Our target is a PAS domain-containing protein from Halomonas sp., possibly just one domain of it. The site is a patch of helices and loops where glutamates and an arginine lie among prolines, glycines and other small residues. The binder is a nanobody.

The target sequence is: MSIGPVELAHFWDLSPTGHAVVDEHGILLAANRTLANWMEEPPAALIGSPASELFTPTSRVLYLGLLAYRLAVGSRAEEIHLELAIPGGIPMPVLCSGRRIRYQGAHLVLLTLQEFSRKHAFEKEILEARQASEQHLKQREAR

The nanobody starts as: EVQLVESGGGLVQAGGSLRLSCVASGITLGNFRMAWYRQPPGNERDWVATISATATNYADSVKGRFTVSRDNAKNTLYLQMNSLEPEDTATYYCWDINNNIWGQGTLVTVSS

Modelled complex:
């Protein structure tokens, strides 16, 4: 089996992780199919838009402030908890990592977005229930 | 109460034009990403166009014929549809991604 550049581009598109390329002005240049599917739009619908618009209003503040700061200082940001604004549904929690690179005389940001698993959401729910039981509240339904 | 209301649909002959409006109330649209989708009779909802702070994007099937725009003073999103074809027959919905709100839709029928 031989894996060439065409196959690698296709595999990037099918990665279980969301991938994006962002220019130095914060504008999406590319998004893989996984990210686009989460957003319920084709990749073409995302290109040219600010990457910050992928996120809920609260998460936009973290993306523009914290992620941008870490990329400027250290050229990387890792595992920042953000929420995607999903059509027709609840916001989707992701871990967002980024790396600033130099490409053809410009700076780009490579973003990865890792979906939280149901296991992680369950573990968080259990922790919150324990804290509520010790202090006052935060009831968890369906445990 | 937060609401999106589409209007401007109707019956039009092939080759004709319509302008759809999507008026928001209870919220301010701003420059956040918004989209038009359509649902042809008996089919799934399809993406038509998206407008963001920095770009407009169109499905290949409508590119060159449809134009999305907005007027923030009127809190309104528009879809100008030119050179309409029978395949454009559908209920058209606007979607505000920031607030995760859909309108109820406006029917466009294009006769041959």
């Amino acid at each position: 089996m031989s894996i060439g550049p065409v196959e690698l581009a296709h595999f990037w598109d099918l990665s279980p992780t969301g991938h994006a390329v962002v220019d130095e002005h914060g504008i999406l240049l590319a998004a893989n199919r996984t990210l686009a599917n989460w957003m319920e739009e084709p990749p073409a619908a995302l290109i040219g838009s600010p990457a910050s618009e992928l996120f809920t209003p609260t998460s936009r503040v973290l993306y523009l402030g914290l992620l941008a700061y870490r990329l400027a200082v250290g050229s990387r940001a890792e595992e920042i908890h953000l929420e995607l604004a999903i059509p027709g549904g609840i916001p989707m929690p992701v871990l967002c990592s980024g790396r600033r690179i130099r490409y053809q005389g410009a700076h780009l940001v490579l973003l990865t977005l890792q979906e939280f698993s149901r296991k992680h959401a369950f573990e968080k729910e259990i922790l919150e229930a324990r804290q509520a039981s010790e202090q006052h509240l935060k009831q968890r339904e369906a445990r | 109460e937060v609401q999106l209301v589409e209007s401007g649909g109707g019956l039009v002959q092939a080759g004709g034009s319509l302008r759809l409006s999507c008026v928001a109330s209870g919220i301010t649209l701003g420059n956040f990403r918004m989209a038009w989708y359509r649902q042809p009779p008996g089919n799934e909802r399809d993406w038509v166009a998206t407008i963001s702070a920095t770009a407009t994007n169109y499905a290949d099937s409508v590119k060159g014929r449809f134009t999305v725009s907005r007027d923030n003073a009127k809190n309104t999103l528009y879809l100008q549809m030119n050179s309409l074809e029978p395949e454009d027959t559908a209920t058209y919905y606007c979607w505000d991604i920031n607030n995760n709100i859909w309108g109820q839709g406006t029917l466009v029928t294009v006769s041959s």

Every structure and every effect on binding here is computed by a model, not measured. Numbering runs sequentially along each chain, without an antibody scheme.

At the start, the binder's CDR1 forms a salt bridge from Arg33 to target Glu41. CDR2 follows the target from Ala44 to Glu53, CDR3 reaches target Arg60 and the loop around Pro87, and aromatic framework residues join in. This design is our first running best, and each variant is built on the running best and compared with it.

We begin by changing Trp95 to Leu in CDR3, and predicted binding stays about the same. The tryptophan lies against target Glu41 and Pro87, while the smaller leucine reaches only Pro87. Binder Arg33 gains a backbone hydrogen bond to target Glu53, which may compensate. We keep the tryptophan.

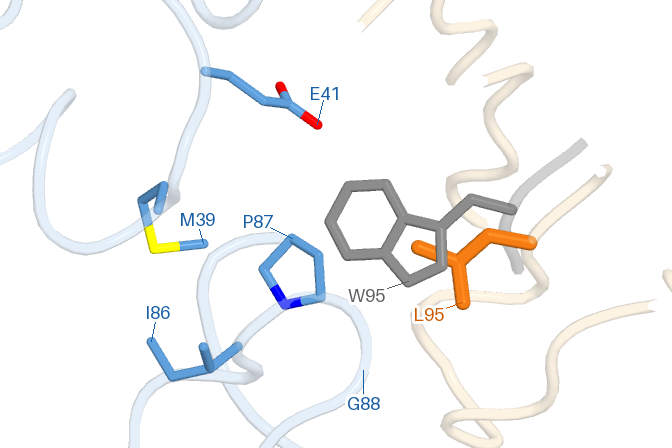
Trp95 to Leu near target Glu41 and Pro87, with the old side chain gray, the new one orange and target residues blue. Each close-up shows one of several predicted models, with close polar atoms joined by dashes; the text goes by what most predictions agree on, which may be fewer bonds.

Also in CDR3, Asn98 to Tyr leaves the modelled interaction essentially unchanged. A hydrogen bond to target Arg60 gives way to a glancing contact with Ala85, suggesting that this neutral bond contributes little. The starting design stays.

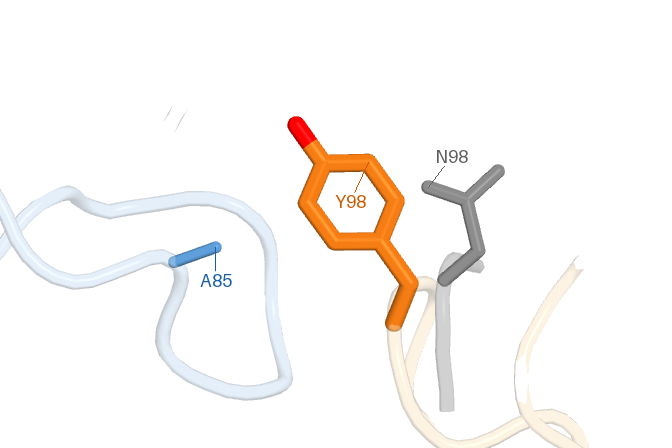
Asn98 to Tyr beside target Ala85, with the old binder laid onto the new pose.

The next variant combines Phe32 to Tyr in CDR1 with Ala53 to Ser in CDR2, and it is expected to be a stronger binder. The ring at 32 still rests on target Arg60 and now meets Glu53 too. Ser53 gives up alanine's contact with target Pro50, but keeps the backbone hydrogen bond to Glu53 and adds one from its side chain. Hydroxyls suit a carboxylate neighbour, so either edit could be responsible. Both enter the running best.

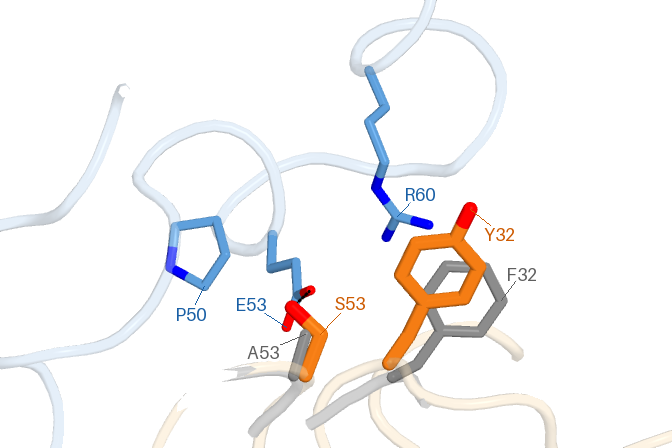
Phe32 to Tyr and Ala53 to Ser, with target Pro50, Glu53 and Arg60.

Changing Asn100 to Asp in CDR3 is predicted to impair binding. Asparagine hydrogen bonds to the backbone of target Gly89, whereas aspartate simply leans on Pro87, perhaps because it has no hydrogen to donate. Binder Tyr32 also loses touch with target Glu53. Asn100 stays.

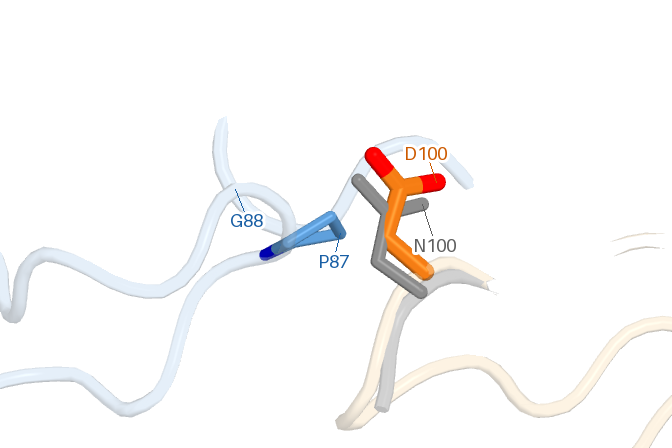
Asn100 to Asp near target Pro87 and Gly88, with the old binder laid onto the new pose.

With Asn57 to Arg in CDR2, the modelled interaction gets much weaker. Both residues touch target Ala45 and bond to the backbone of Ile47, and arginine turns a contact with Ala44 into a hydrogen bond to its backbone. These contacts don't explain the drop, though a long, charged side chain may fit poorly here. We discard the edit.

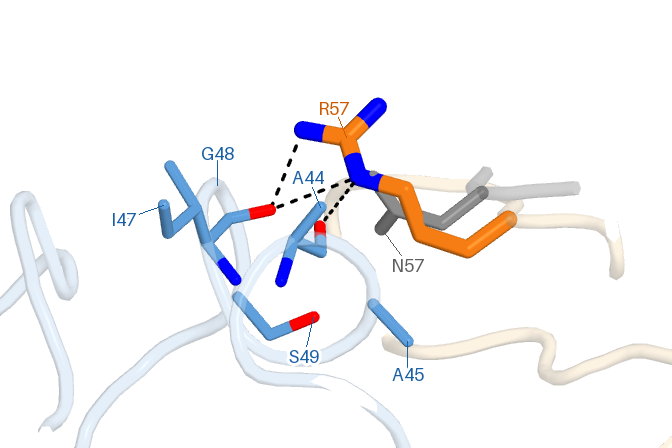
Asn57 to Arg beside target Ala44, Ala45 and Ile47.

Now take Ser52 to Asn with Ser53 to Pro, both in CDR2. By the model, this variant is less likely to bind. Asn52 preserves the hydrogen bond to target Ser49, but proline, with neither a hydroxyl nor a backbone NH, loses the bonds to target Glu53. Binder Tyr32 also leaves target Glu53 and Arg60, and binder Thr54 leaves Ile27. Proline is a plausible cause, although it isn't tested alone. Both serines remain.

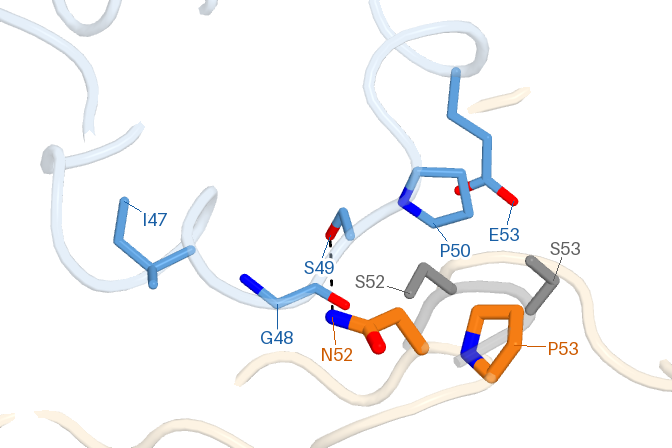
Ser52 to Asn and Ser53 to Pro, with target Ser49, Pro50 and Glu53.

Pairing Arg33 to Ile in CDR1 with Ser52 to Arg in CDR2 makes little difference to predicted binding. Ile33 has no lasting contact, but Arg52 takes over the salt bridge to target Glu41, leaving Ser49 for Leu46 and the backbone of Ala45. The pose shifts: binder Thr50 and Ile97 settle against Glu41, while Tyr32 loses its contacts and Tyr37 its bond to target Glu40. Apparently the positive charge can come from either loop. The running best is unchanged.

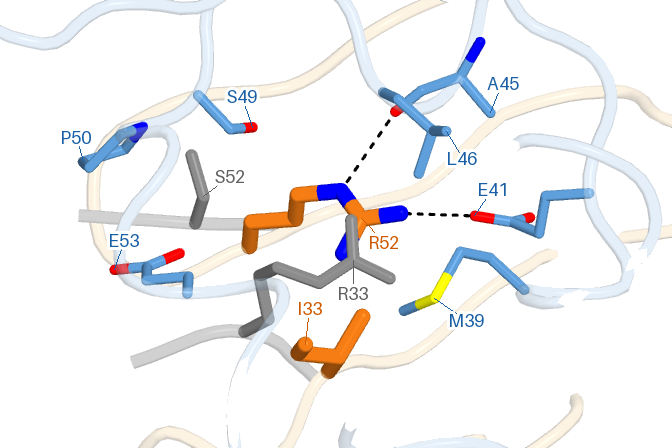
Arg33 to Ile and Ser52 to Arg, with target Glu41, Ala45, Leu46 and Ser49.

After Thr54 to Ala in CDR2, the model finds the design about as likely to bind. Alanine still touches target Pro50, but loses Ile27 and the hydrogen bond to the backbone of Gly48. Those contacts seem dispensable, though with nothing gained we keep threonine.

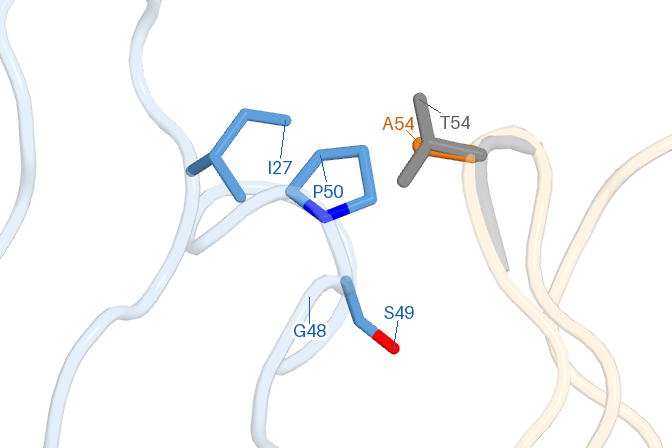
Thr54 to Ala among target Ile27, Gly48 and Pro50.

Together, Ala35 to Leu in CDR1 and Asn98 to Asp in CDR3 are predicted to improve binding. Alanine has no steady partner, while leucine reaches target Glu41. Asp98 turns the hydrogen bond with target Arg60 into a salt bridge and also meets Pro57, and binder Trp102 moves from target Pro87 to Gly88. Filling space and pairing charges could each help. This becomes the running best.

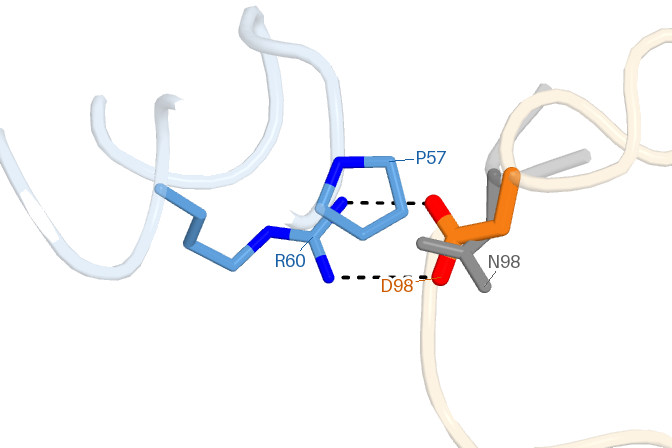
Asn98 to Asp with target Pro57 and Arg60.

Next is Ile97 to Ala in CDR3, and the variant is expected to be a much stronger binder. Isoleucine presses against target Ala85, which alanine only grazes, and binder Trp102 regains target Pro87. Removing a branched side chain may let the surfaces settle together, though the contacts alone hardly explain so large a gain. We carry Ala97 forward.

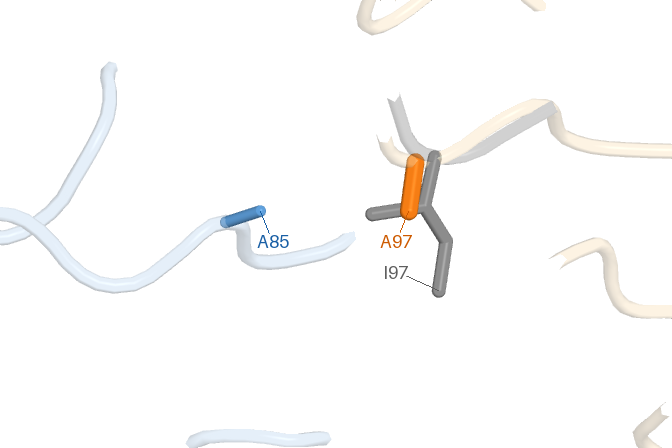
Ile97 to Ala beside target Ala85.

When CDR1 takes both Tyr32 to Trp and Leu35 to Phe, the modelled interaction gets weaker. Tryptophan only brushes target Glu53 and Arg60, where tyrosine sits closely. Phenylalanine keeps the contact with target Glu41, but binder Arg33 loses its backbone hydrogen bond to Glu53. Extra bulk at either position may displace the loop, and we keep neither edit.

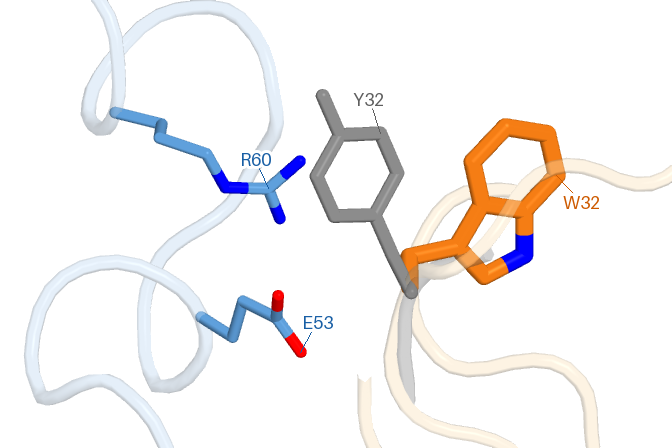
Tyr32 to Trp with target Glu53 and Arg60.

At the same positions, Tyr32 to Glu with Leu35 to Ile leaves predicted binding about level. Glu32 makes no stable contact, and Ile35 still meets target Glu41. Binder Arg33 trades target Glu53 for a hydrogen bond to the backbone of Ala85. So the ring at 32 appears replaceable, at least in this combination. The running best holds.

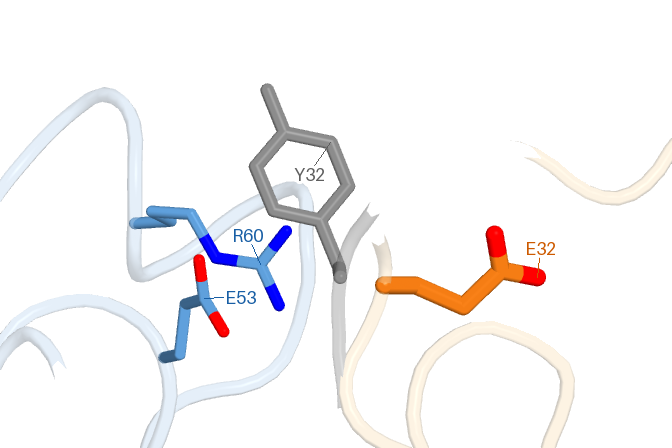
Tyr32 to Glu with target Glu53 and Arg60.

Back in CDR2, Ser53 to Asp with Ala55 to Ser is predicted to impair binding severely. Ser55 stays against target Gly48 and adds a hydrogen bond to Ser49. Asp53 keeps the backbone bond to target Glu53, but replaces a bonding hydroxyl with a negative charge beside that glutamate. Repulsion is the likely explanation, though the edits aren't separated. Both are dropped.

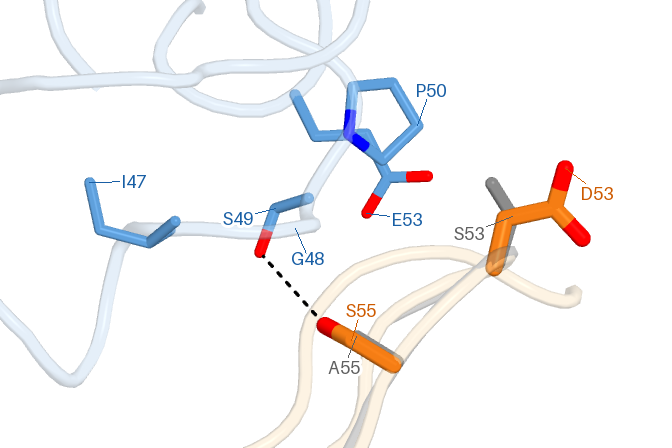
Ser53 to Asp and Ala55 to Ser, with target Gly48, Ser49 and Glu53.

Arg33 to Gly in CDR1 and Ser52 to Gly in CDR2 make the design far less likely to bind, by the model. No reliable pose emerges, so we cannot read new contacts. The edits remove the side chains that engage target Glu41, Glu53 and Ser49, and glycines may also loosen both loops. We set the variant aside.

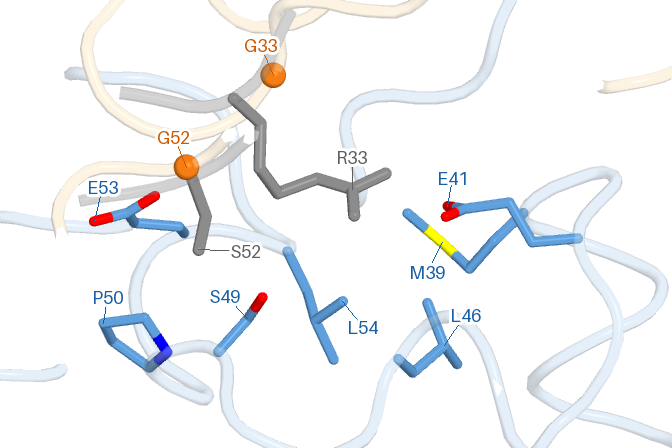
Arg33 to Gly and Ser52 to Gly, laid onto the earlier design's pose near target Glu41, Ser49 and Glu53.

A variant carrying Arg33 to Asn in CDR1 and Thr54 to Asp in CDR2 is expected to be a far weaker binder. Again the model cannot place it with confidence. Asparagine cannot form the salt bridge to target Glu41, and aspartate puts a charge where threonine meets nonpolar target Ile27 and Pro50. Either could hurt, and neither is kept.

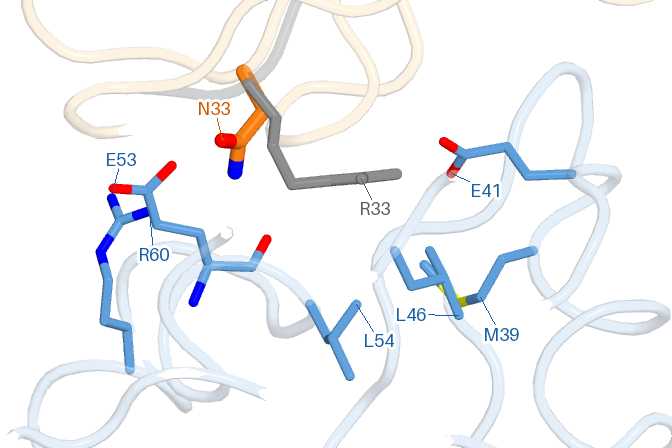
Arg33 to Asn, laid onto the earlier design's pose near target Glu41 and Glu53.

With Ser52 to Ala in CDR2 and Asp98 to Asn in CDR3, the modelled interaction weakens. Alanine touches target Ser49 without serine's hydrogen bond. Asn98 loses target Pro57 and reduces the salt bridge with Arg60 to a hydrogen bond. Both losses may matter, so we retain Ser52 and Asp98.

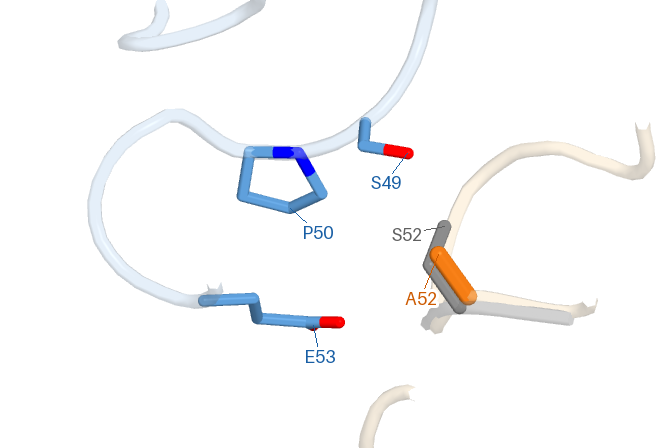
Ser52 to Ala with target Ser49, Pro50 and Glu53.

The best design overall therefore carries Phe32 to Tyr, Ala35 to Leu, Ala53 to Ser, Ile97 to Ala and Asn98 to Asp. It is expected to be a much stronger binder than the start, and its interface is modelled with confidence.

Its sequence is: EVQLVESGGGLVQAGGSLRLSCVASGITLGNYRMLWYRQPPGNERDWVATISSTATNYADSVKGRFTVSRDNAKNTLYLQMNSLEPEDTATYYCWDADNNIWGQGTLVTVSS

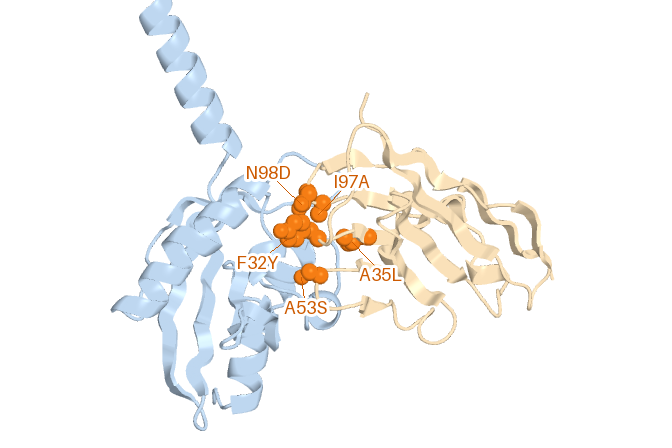
The whole final complex, with the target pale blue, the binder pale orange and side chains that differ from the start as orange spheres.

So what does this target want? The predictions favor complementary charges: an arginine facing target Glu41, from binder position 33 or alternatively 52, and an aspartate at 98 facing target Arg60. In CDR2 they favor small, neutral hydrogen bonders, with Ser52 at target Ser49, Ser53 at target Glu53 and Asn57 along the target's backbone. They also favor an aliphatic side chain at binder position 35 and a small one at 97, while the binder's Tyr37, Trp95 and Trp102 surround target Pro87 and its Asn100 bonds to the same loop.

Single edits argue, in the model, against arginine at binder position 57, isoleucine's bulk at 97 and aspartate at 100. Paired edits suggest, less directly, avoiding aspartate or proline at 53, larger rings at 32 and 35 together, and any change that leaves target Glu41 without a positive partner.